Biochemist: How does a small protein grip a surface that mixes oily side chains with exposed backbone and charged groups? It has to cover the greasy parts without stranding polar atoms away from water. That is the problem posed by this site on a thioesterase domain-containing protein from Pseudovibrio.

The target sequence is MDVKVMSGLEFLKAMQKAGNRPPMAETMNVDIDCIEDGLVRFKCIPTNDHLNPGGTVHGGYAATALDSVLSLAVQTKLKDAFSFRGTSELNVKFIRPIKVGQVLYAEGRVVSMTRQTGISAGEILDEDGKIFAYASGTVMIKPES

The starting 63-residue minibinder is MRIFVEPLPDGFRLRVELDDGESADDVLEYLKTFFRNMFRATVRKTGRDGDTIHARVRFQRSQ

Predicted complex (target, then binder):
């Protein structure tokens, strides 16, 4: 049976099916909620280990979750999973403070694909749809024919 | 590099075609890092035929 070049979408779905939790996902206490063509969403539940000294969840937690879903959304658009290179720019607006134990959803979606980049945007929402953070970003890719 | 993937129940089998100038050792280290961090998986080279590397990726269960 011939092996094939795996698309980014197929690759991420294989990760989800395998049930293995990447080390960073374990550290951040996030899990895949949804993977679709051009869209990735994480379920996020911050812990005490993610606090800043002031007792709210560190802005870096939100930035990390958003970077992940924005970049993986671009991954889902790639014909070759290994054309992915990484985030070159991430712009985050912190809108509301996040607290330990909140059930949050970070969702990233592709805005535009060019030959060498993917542009994506997303937000962190709670279960009621209240927005806590917003981001946009540029993801570098290896050009695909 | 170009990577061809065969999904298996506990991982992947890879056939990796090296581009001109790519080091087999460098590519293998990249794959080991990539799969460890993406899947919590290990990568072992299983063979080489010219500019083609064969490798086995195995998922590790988090327990």
């Amino acid at each position: 049976m011939d092996v094939k070049v795996m698309s980014g979408l197929e690759f991420l779905k294989a990760m989800q099916k395998a049930g293995n939790r990447p080390p960073m996902a374990e550290t951040m206490n996030v899990d895949i909620d949804c993977i679709e063509d051009g869209l990735v969403r994480f379920k996020c539940i911050p812990t005490n280990d993610h606090l800043n000294p002031g007792g709210t969840v560190h802005g870096g937690y939100a930035a990390t979750a958003l970077d992940s879903v924005l970049s993986l959304a671009v991954q889902t658009k790639l014909k070759d999973a290994f054309s992915f290179r990484g985030t070159s720019e991430l712009n985050v607006k912190f809108i509301r403070p996040i607290k330990v134990g909140q059930v949050l959803y970070a969702e990233g979606r592709v805005v535009s694909m060019t030959r060498q980049t993917g542009i994506s945007a997303g937000e962190i929402l709670d279960e009621d749809g209240k927005i806590f953070a917003y981001a946009s970003g540029t993801v570098m890719i290896k050009p695909e024919s | 590099m170009r990577i061809f993937v065969e999904p298996l129940p506990d991982g992947f089998r890879l056939r990796v075609e090296l581009d001109d100038g790519e080091s087999a050792d460098d590519v293998l280290e990249y794959l080991k890092t990539f799969f460890r961090n993406m899947f919590r998986a290990t990568v072992r080279k299983t063979g080489r035929d010219g500019d083609t590397i064969h490798a086995r990726v195995r998922f590790q269960r988090s327990q």

Structural biologist: All structures and binding changes here are computed predictions, not observations. The binder's first strand lies along the target's N-terminal segment. Its helix meets target Phe11, Met15 and Phe82, and its loops reach the target stretch from Asn20 to Glu26. Each mutant is built on the running best and compared with it.

Biochemist: What does V5A do in the binder's first strand?

Structural biologist: It ranks worse. Binder Val5 makes a backbone hydrogen bond with target Lys4 and rests against target Met6. The alanine mutant has no reliable pose, so I can't say which contacts suffer.

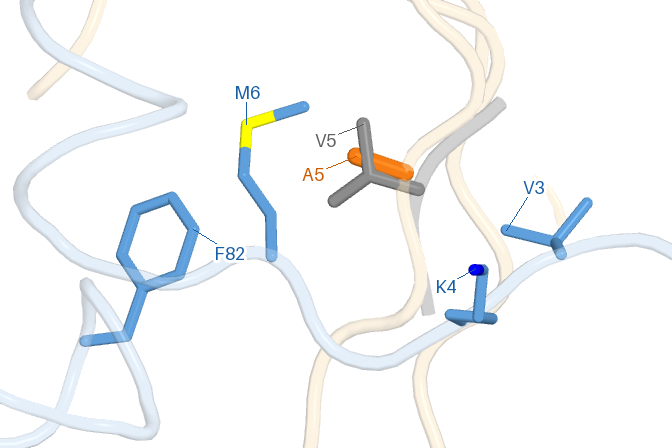
The V5A swap near target Val3, Lys4, Met6 and Phe82, with the old side chain gray, the new one orange and target residues blue. In every panel, a dashed line is a polar contact in that particular model; the text follows the consensus of the predictions, so the two can differ.

Biochemist: And reversing the charge next door, with E6K?

Structural biologist: That outperforms the start in silico and becomes the running best. Glutamate touches target Val3, while lysine also reaches target Asp2. A positive charge probably suits that acidic neighbor, although no salt bridge appears.

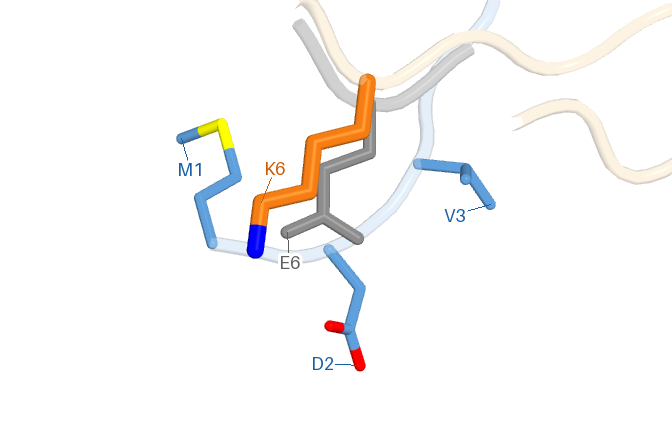
The E6K swap beside target Met1, Asp2 and Val3.

Biochemist: What about R36Y in the helix?

Structural biologist: It is predicted to bind better, and it stays. Arginine only grazes target Pro23, whereas tyrosine settles against it. Aromatic faces pair well with proline rings, which may outweigh the loss of a backbone hydrogen bond from binder Arg40 to target Asn20.

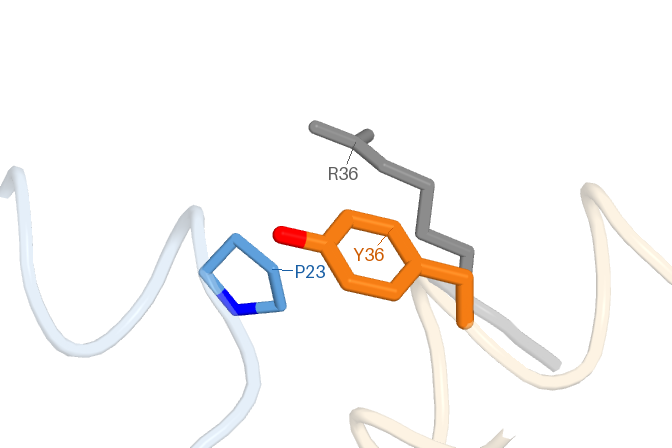
The R36Y swap beside target Pro23.

Biochemist: Suppose R2Q, K6L and Y30D come together?

Structural biologist: The mutant ranks worse. Binder Gln2 meets target Lys4, Leu6 trades target Val3 for Asp2, and binder Asp30 forms a salt bridge with target Lys142. The pose shifts, however, and the strands pair differently: binder Val5 now bonds to target Val3 instead of Lys4. The new pairing may be poorer, but no single swap can be blamed.

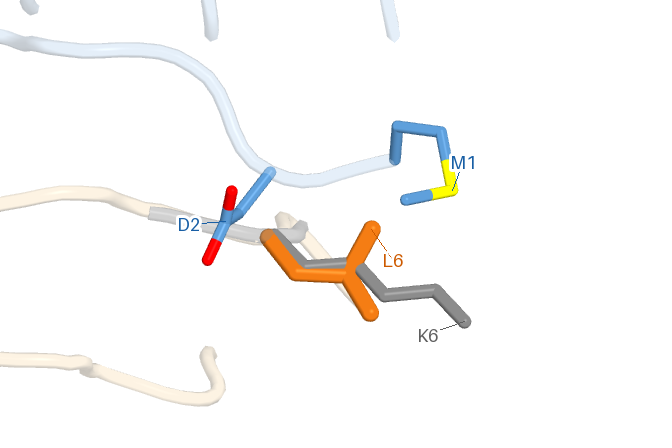
The K6L swap near target Met1 and Asp2, with the old binder laid onto the new pose.

Biochemist: How about rearranging the hydrophobic residues with F34L, M38F and F39L?

Structural biologist: Predicted binding is far worse. Binder Phe38 adds a contact with target Leu72, but both leucines lose touch with target Phe11, which the phenylalanines cover. Uncovering that ring is a plausible cost.

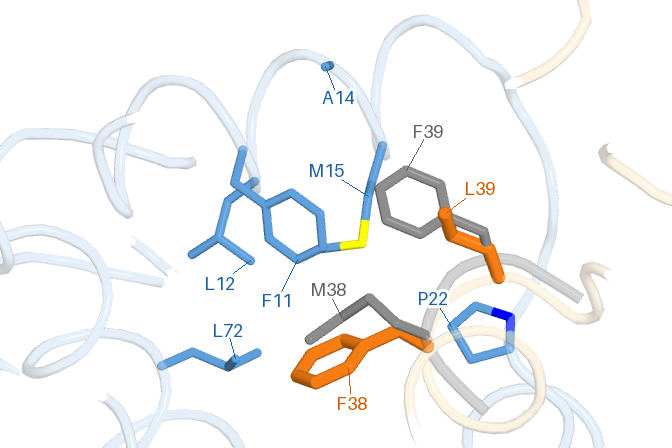
The M38F and F39L swaps near target Phe11, Met15 and Leu72.

Biochemist: What happens with I3M, R40K and Q60M?

Structural biologist: They underperform badly in silico. Binder Met3 still meets target Phe82, so I suspect the loops. Binder Arg40 bonds to the backbone of target Arg21, lies against Pro23 and forms a salt bridge with Glu26. Lysine keeps the charge but only skims the site, perhaps because it lacks arginine's broad, hydrogen-bonding tip. Binder Met60 also loses the backbone bond to target Asn20.

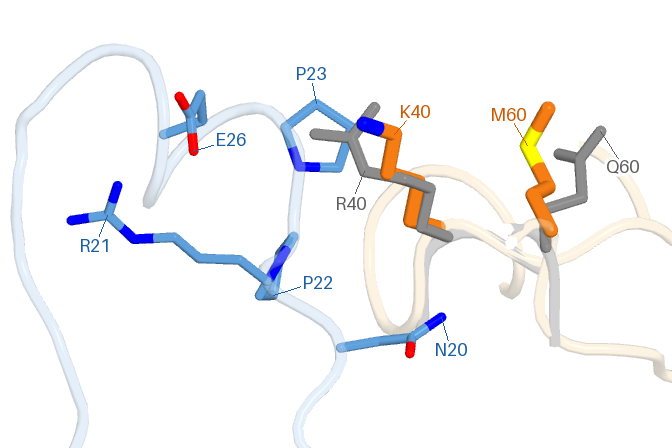
The R40K and Q60M swaps near target Asn20, Arg21, Pro23 and Glu26.

Biochemist: And R40E alone?

Structural biologist: It ranks far worse, with no trustworthy pose. Glutamate would face the like charge of target Glu26 and could not donate a hydrogen bond to the target's backbone, which likely explains the drop.

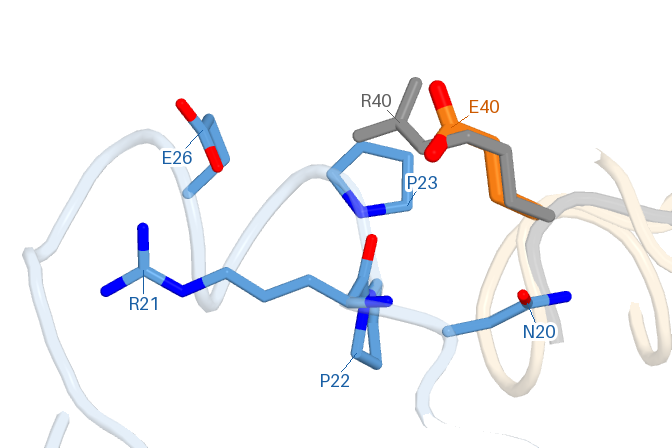
The R40E swap near target Arg21, Pro23 and Glu26.

Biochemist: Where do K6R, R15Y and F39W lead?

Structural biologist: To much worse predicted binding. Binder Arg6 only brushes target Val3, while Tyr15 keeps its contact there. Binder Trp39 retains target Phe11 and Met15 and reaches Ala14, but binder Phe12 loses that same alanine. Tryptophan may crowd its neighbor, though these swaps aren't separated.

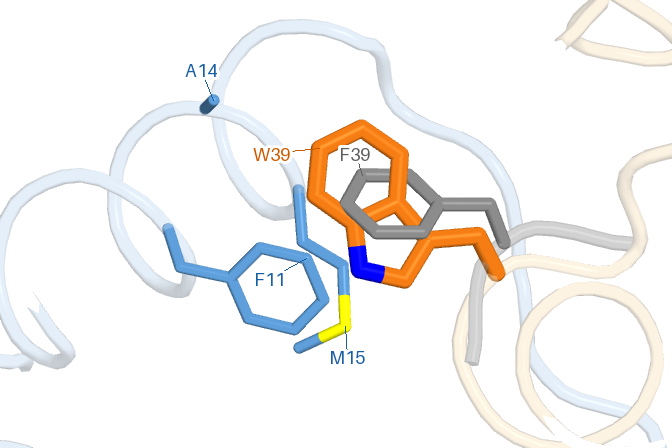
The F39W swap near target Phe11, Ala14 and Met15.

Biochemist: What does adding a hydroxyl with F34Y do?

Structural biologist: The mutant ranks about the same, so phenylalanine stays. Either ring contacts target Phe11 and Phe82. Gains elsewhere, including binder Met38 against target Phe11, bring no clear advantage.

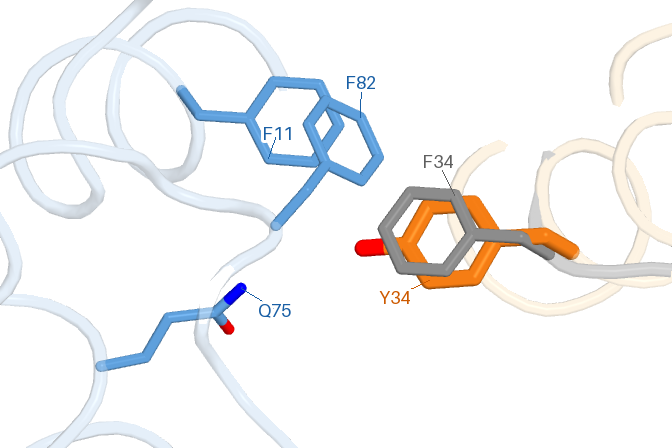
The F34Y swap near target Phe11, Gln75 and Phe82.

Biochemist: And the same change in the fourth strand, F59Y?

Structural biologist: Predicted binding is essentially unchanged, and the running best stands. Both rings lie against target Ala18 and Asn20. Binder Phe12 trades target Ala14 for Phe11, and the hydroxyl seems merely tolerated.

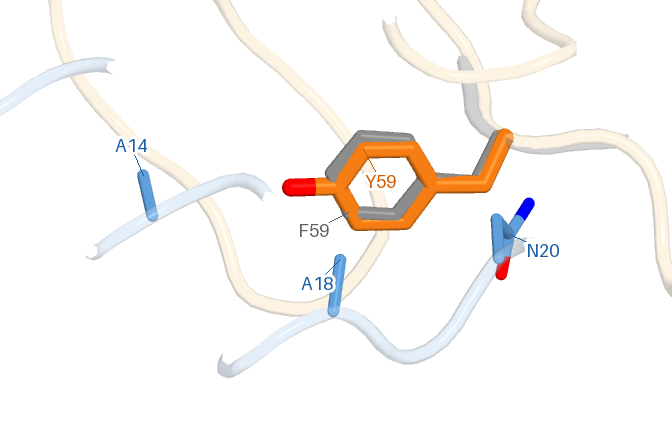
The F59Y swap near target Ala14, Ala18 and Asn20.

Biochemist: What if V5A and F59Y are combined with F39M?

Structural biologist: That ranks better, and all three carry forward. Each position keeps its contacts, with binder Met39 against target Phe11 and Met15. Meanwhile binder Phe12 and Met38 gain target Phe11, and binder Arg40 regains its backbone bond to target Asn20. Flexible methionine may let its neighbors settle, but it can't take sole credit.

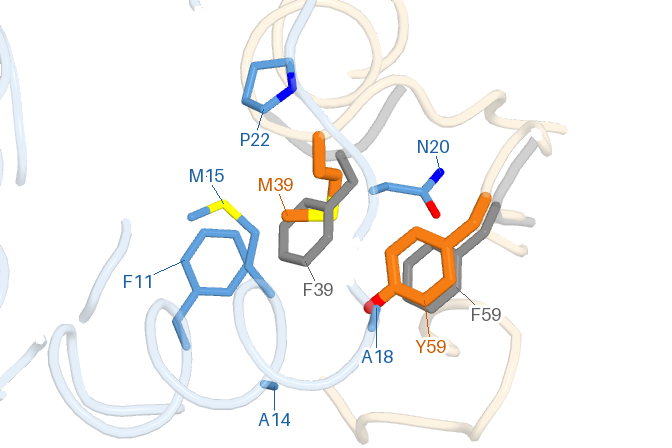
The F39M and F59Y swaps near target Phe11, Met15, Ala18 and Asn20.

Biochemist: From there, what about R2Y, K6R and M39I?

Structural biologist: The ranking is far worse, and no dependable pose emerges. Branched isoleucine might fit poorly where methionine meets target Phe11 and Met15, but either strand swap could also be responsible.

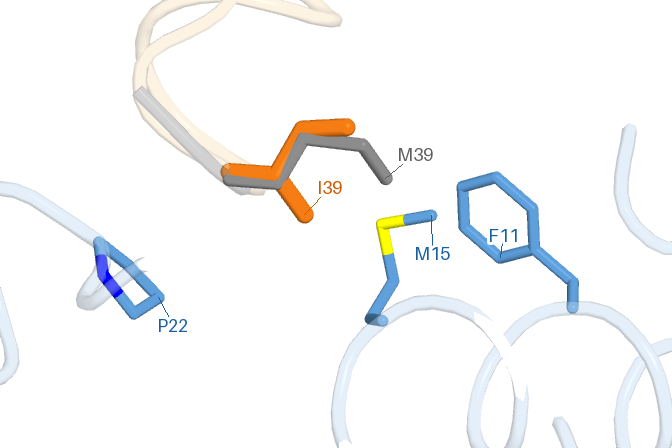
The M39I swap near target Phe11, Met15 and Pro22.

Biochemist: How does F34E fare?

Structural biologist: It underperforms in silico. Glutamate makes no lasting contact where phenylalanine covers target Phe11 and Phe82, and binder Met38 loses target Met15. Since tyrosine is tolerated here, this patch seems to favor a ring over a charge.

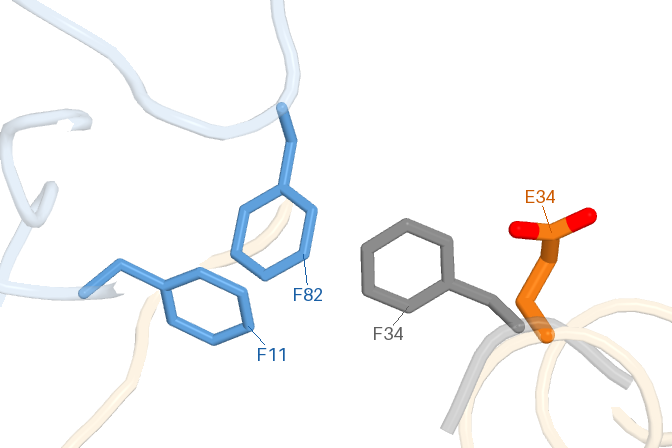
The F34E swap near target Phe11 and Phe82.

Biochemist: And putting valine back, with A5V?

Structural biologist: It is predicted to bind worse. Both residues bond to the backbone of target Lys4 and touch target Met6, so the contacts don't explain it. Alanine loses to valine in the starting design yet wins here, suggesting that the preference depends on the rest of the binder.

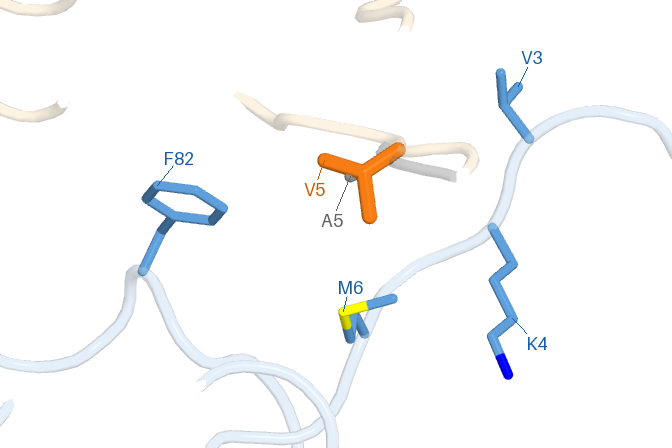
The A5V swap near target Val3, Lys4, Met6 and Phe82.

Biochemist: What about enlarging the strand's side chains with I3F and F4W?

Structural biologist: That ranks far worse, without a credible pose. Binder Ile3 normally meets target Phe82, and binder Phe4 lies along target Val3, Lys4 and Val5. Extra bulk at either position might keep the strands apart.

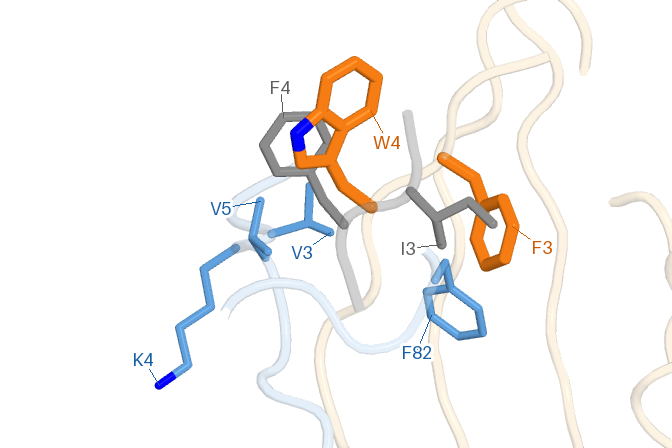
The I3F and F4W swaps near target Val3, Lys4, Val5 and Phe82.

Biochemist: And M39L by itself?

Structural biologist: Leucine ranks worse. It keeps the contacts with target Phe11 and Met15 and the backbone bond to Asn20, so no lost contact accounts for this. Unbranched methionine may simply fit the space more closely.

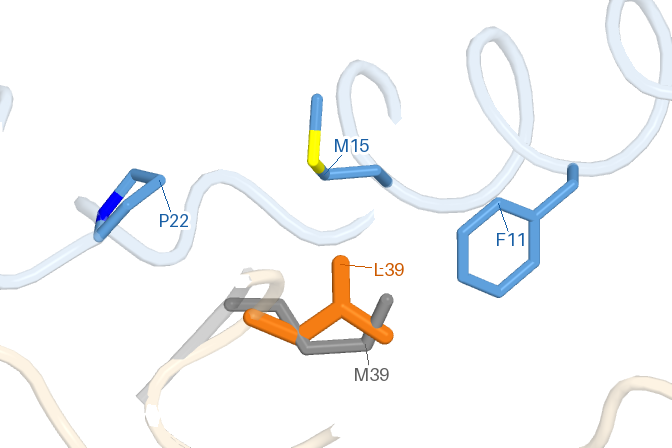
The M39L swap near target Phe11, Met15 and Pro22.

Biochemist: What comes of F4A, R15E and R40I?

Structural biologist: They underperform heavily in silico, and the pose is too uncertain to read. The swaps remove the ring lying along the target's N-terminal segment, put an acid near target Val3, and take away the partner of target Glu26. Any of these could matter.

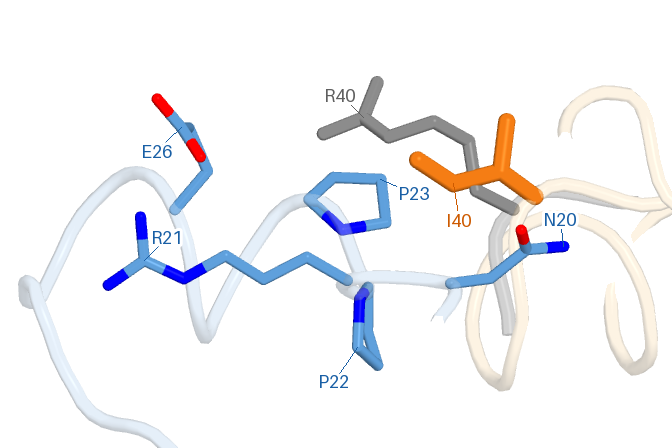
The R40I swap near target Asn20, Arg21, Pro23 and Glu26.

Biochemist: How about P7A with R61K?

Structural biologist: The pair is predicted to bind better and becomes the running best. Yet binder Ala7 only grazes target Met6, which proline rests against, and binder Lys61 loses arginine's hydrogen bond to target Asn20. The contacts don't explain the gain. Removing proline might relax the strand, but neither swap is tested alone.

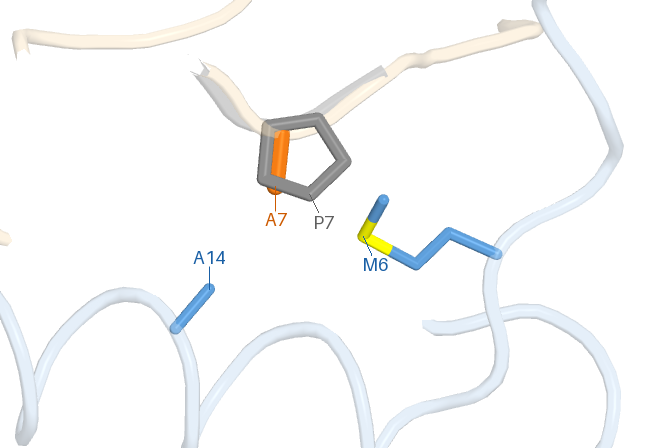
The P7A swap near target Met6 and Ala14.

Biochemist: And a large ring in the strand, A5Y?

Structural biologist: It ranks far worse. Tyrosine keeps the backbone bond to target Lys4, touches more of that segment and hydrogen-bonds to target Glu10. But binder Lys6 and Arg15 lose target Val3, and binder Phe12 loses target Phe11. The ring seems to win its own contacts at its neighbors' expense.

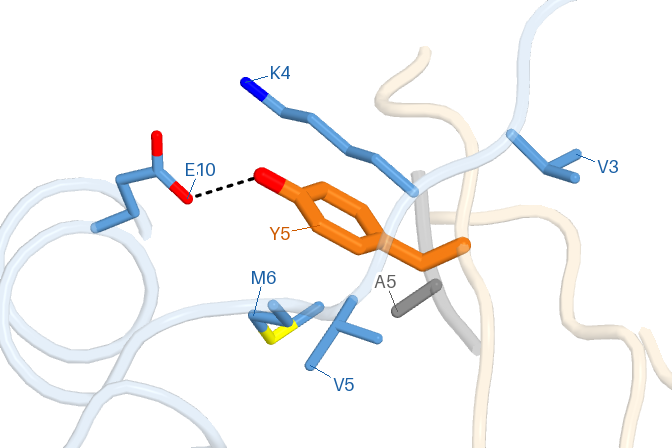
The A5Y swap near target Lys4, Val5, Met6 and Glu10.

Biochemist: So which design is best overall?

Structural biologist: The one carrying V5A, E6K, P7A, R36Y, F39M, F59Y and R61K. It ranks far better than the start, and its interface is predicted with confidence.

Its sequence is MRIFAKALPDGFRLRVELDDGESADDVLEYLKTFFYNMMRATVRKTGRDGDTIHARVRYQKSQ

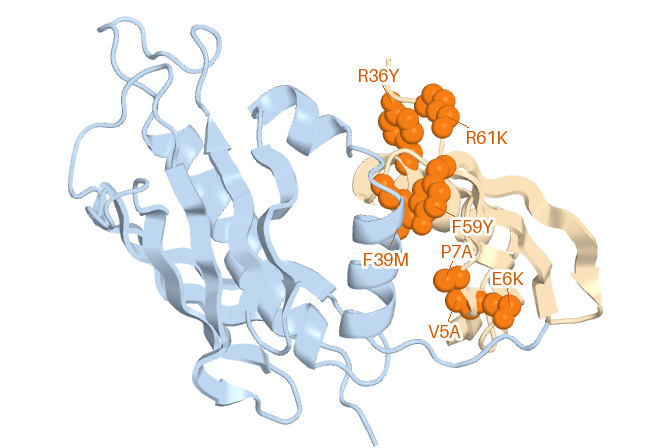
The whole final complex, with the target pale blue, the binder pale orange and side chains that differ from the start as orange spheres.

Biochemist: What does this target want from a binder?

Structural biologist: The predictions favor a strand paired with its N-terminal segment. Binder Ile3 and Phe4 supply hydrophobic contacts, Lys6 sits near target Asp2, and position 5 bonds to the target's backbone, preferring alanine in the later designs.

They also favor hydrophobic cover for target Phe11, Met15 and Phe82, provided by binder Phe12, Phe35, Met38, an aromatic ring at 34 and methionine rather than leucine at 39. On the polar side, they favor binder Tyr36 against target Pro23 and binder Arg40 joining the target's backbone to Glu26. Either phenylalanine or tyrosine serves at binder position 59, beside Gln60 and its backbone bond to target Asn20.

Avoid acids at binder positions 6, 34 and 40 and a bulky ring at 5. Be wary, too, of swaps that gain a contact while displacing their neighbors or changing how the strands pair.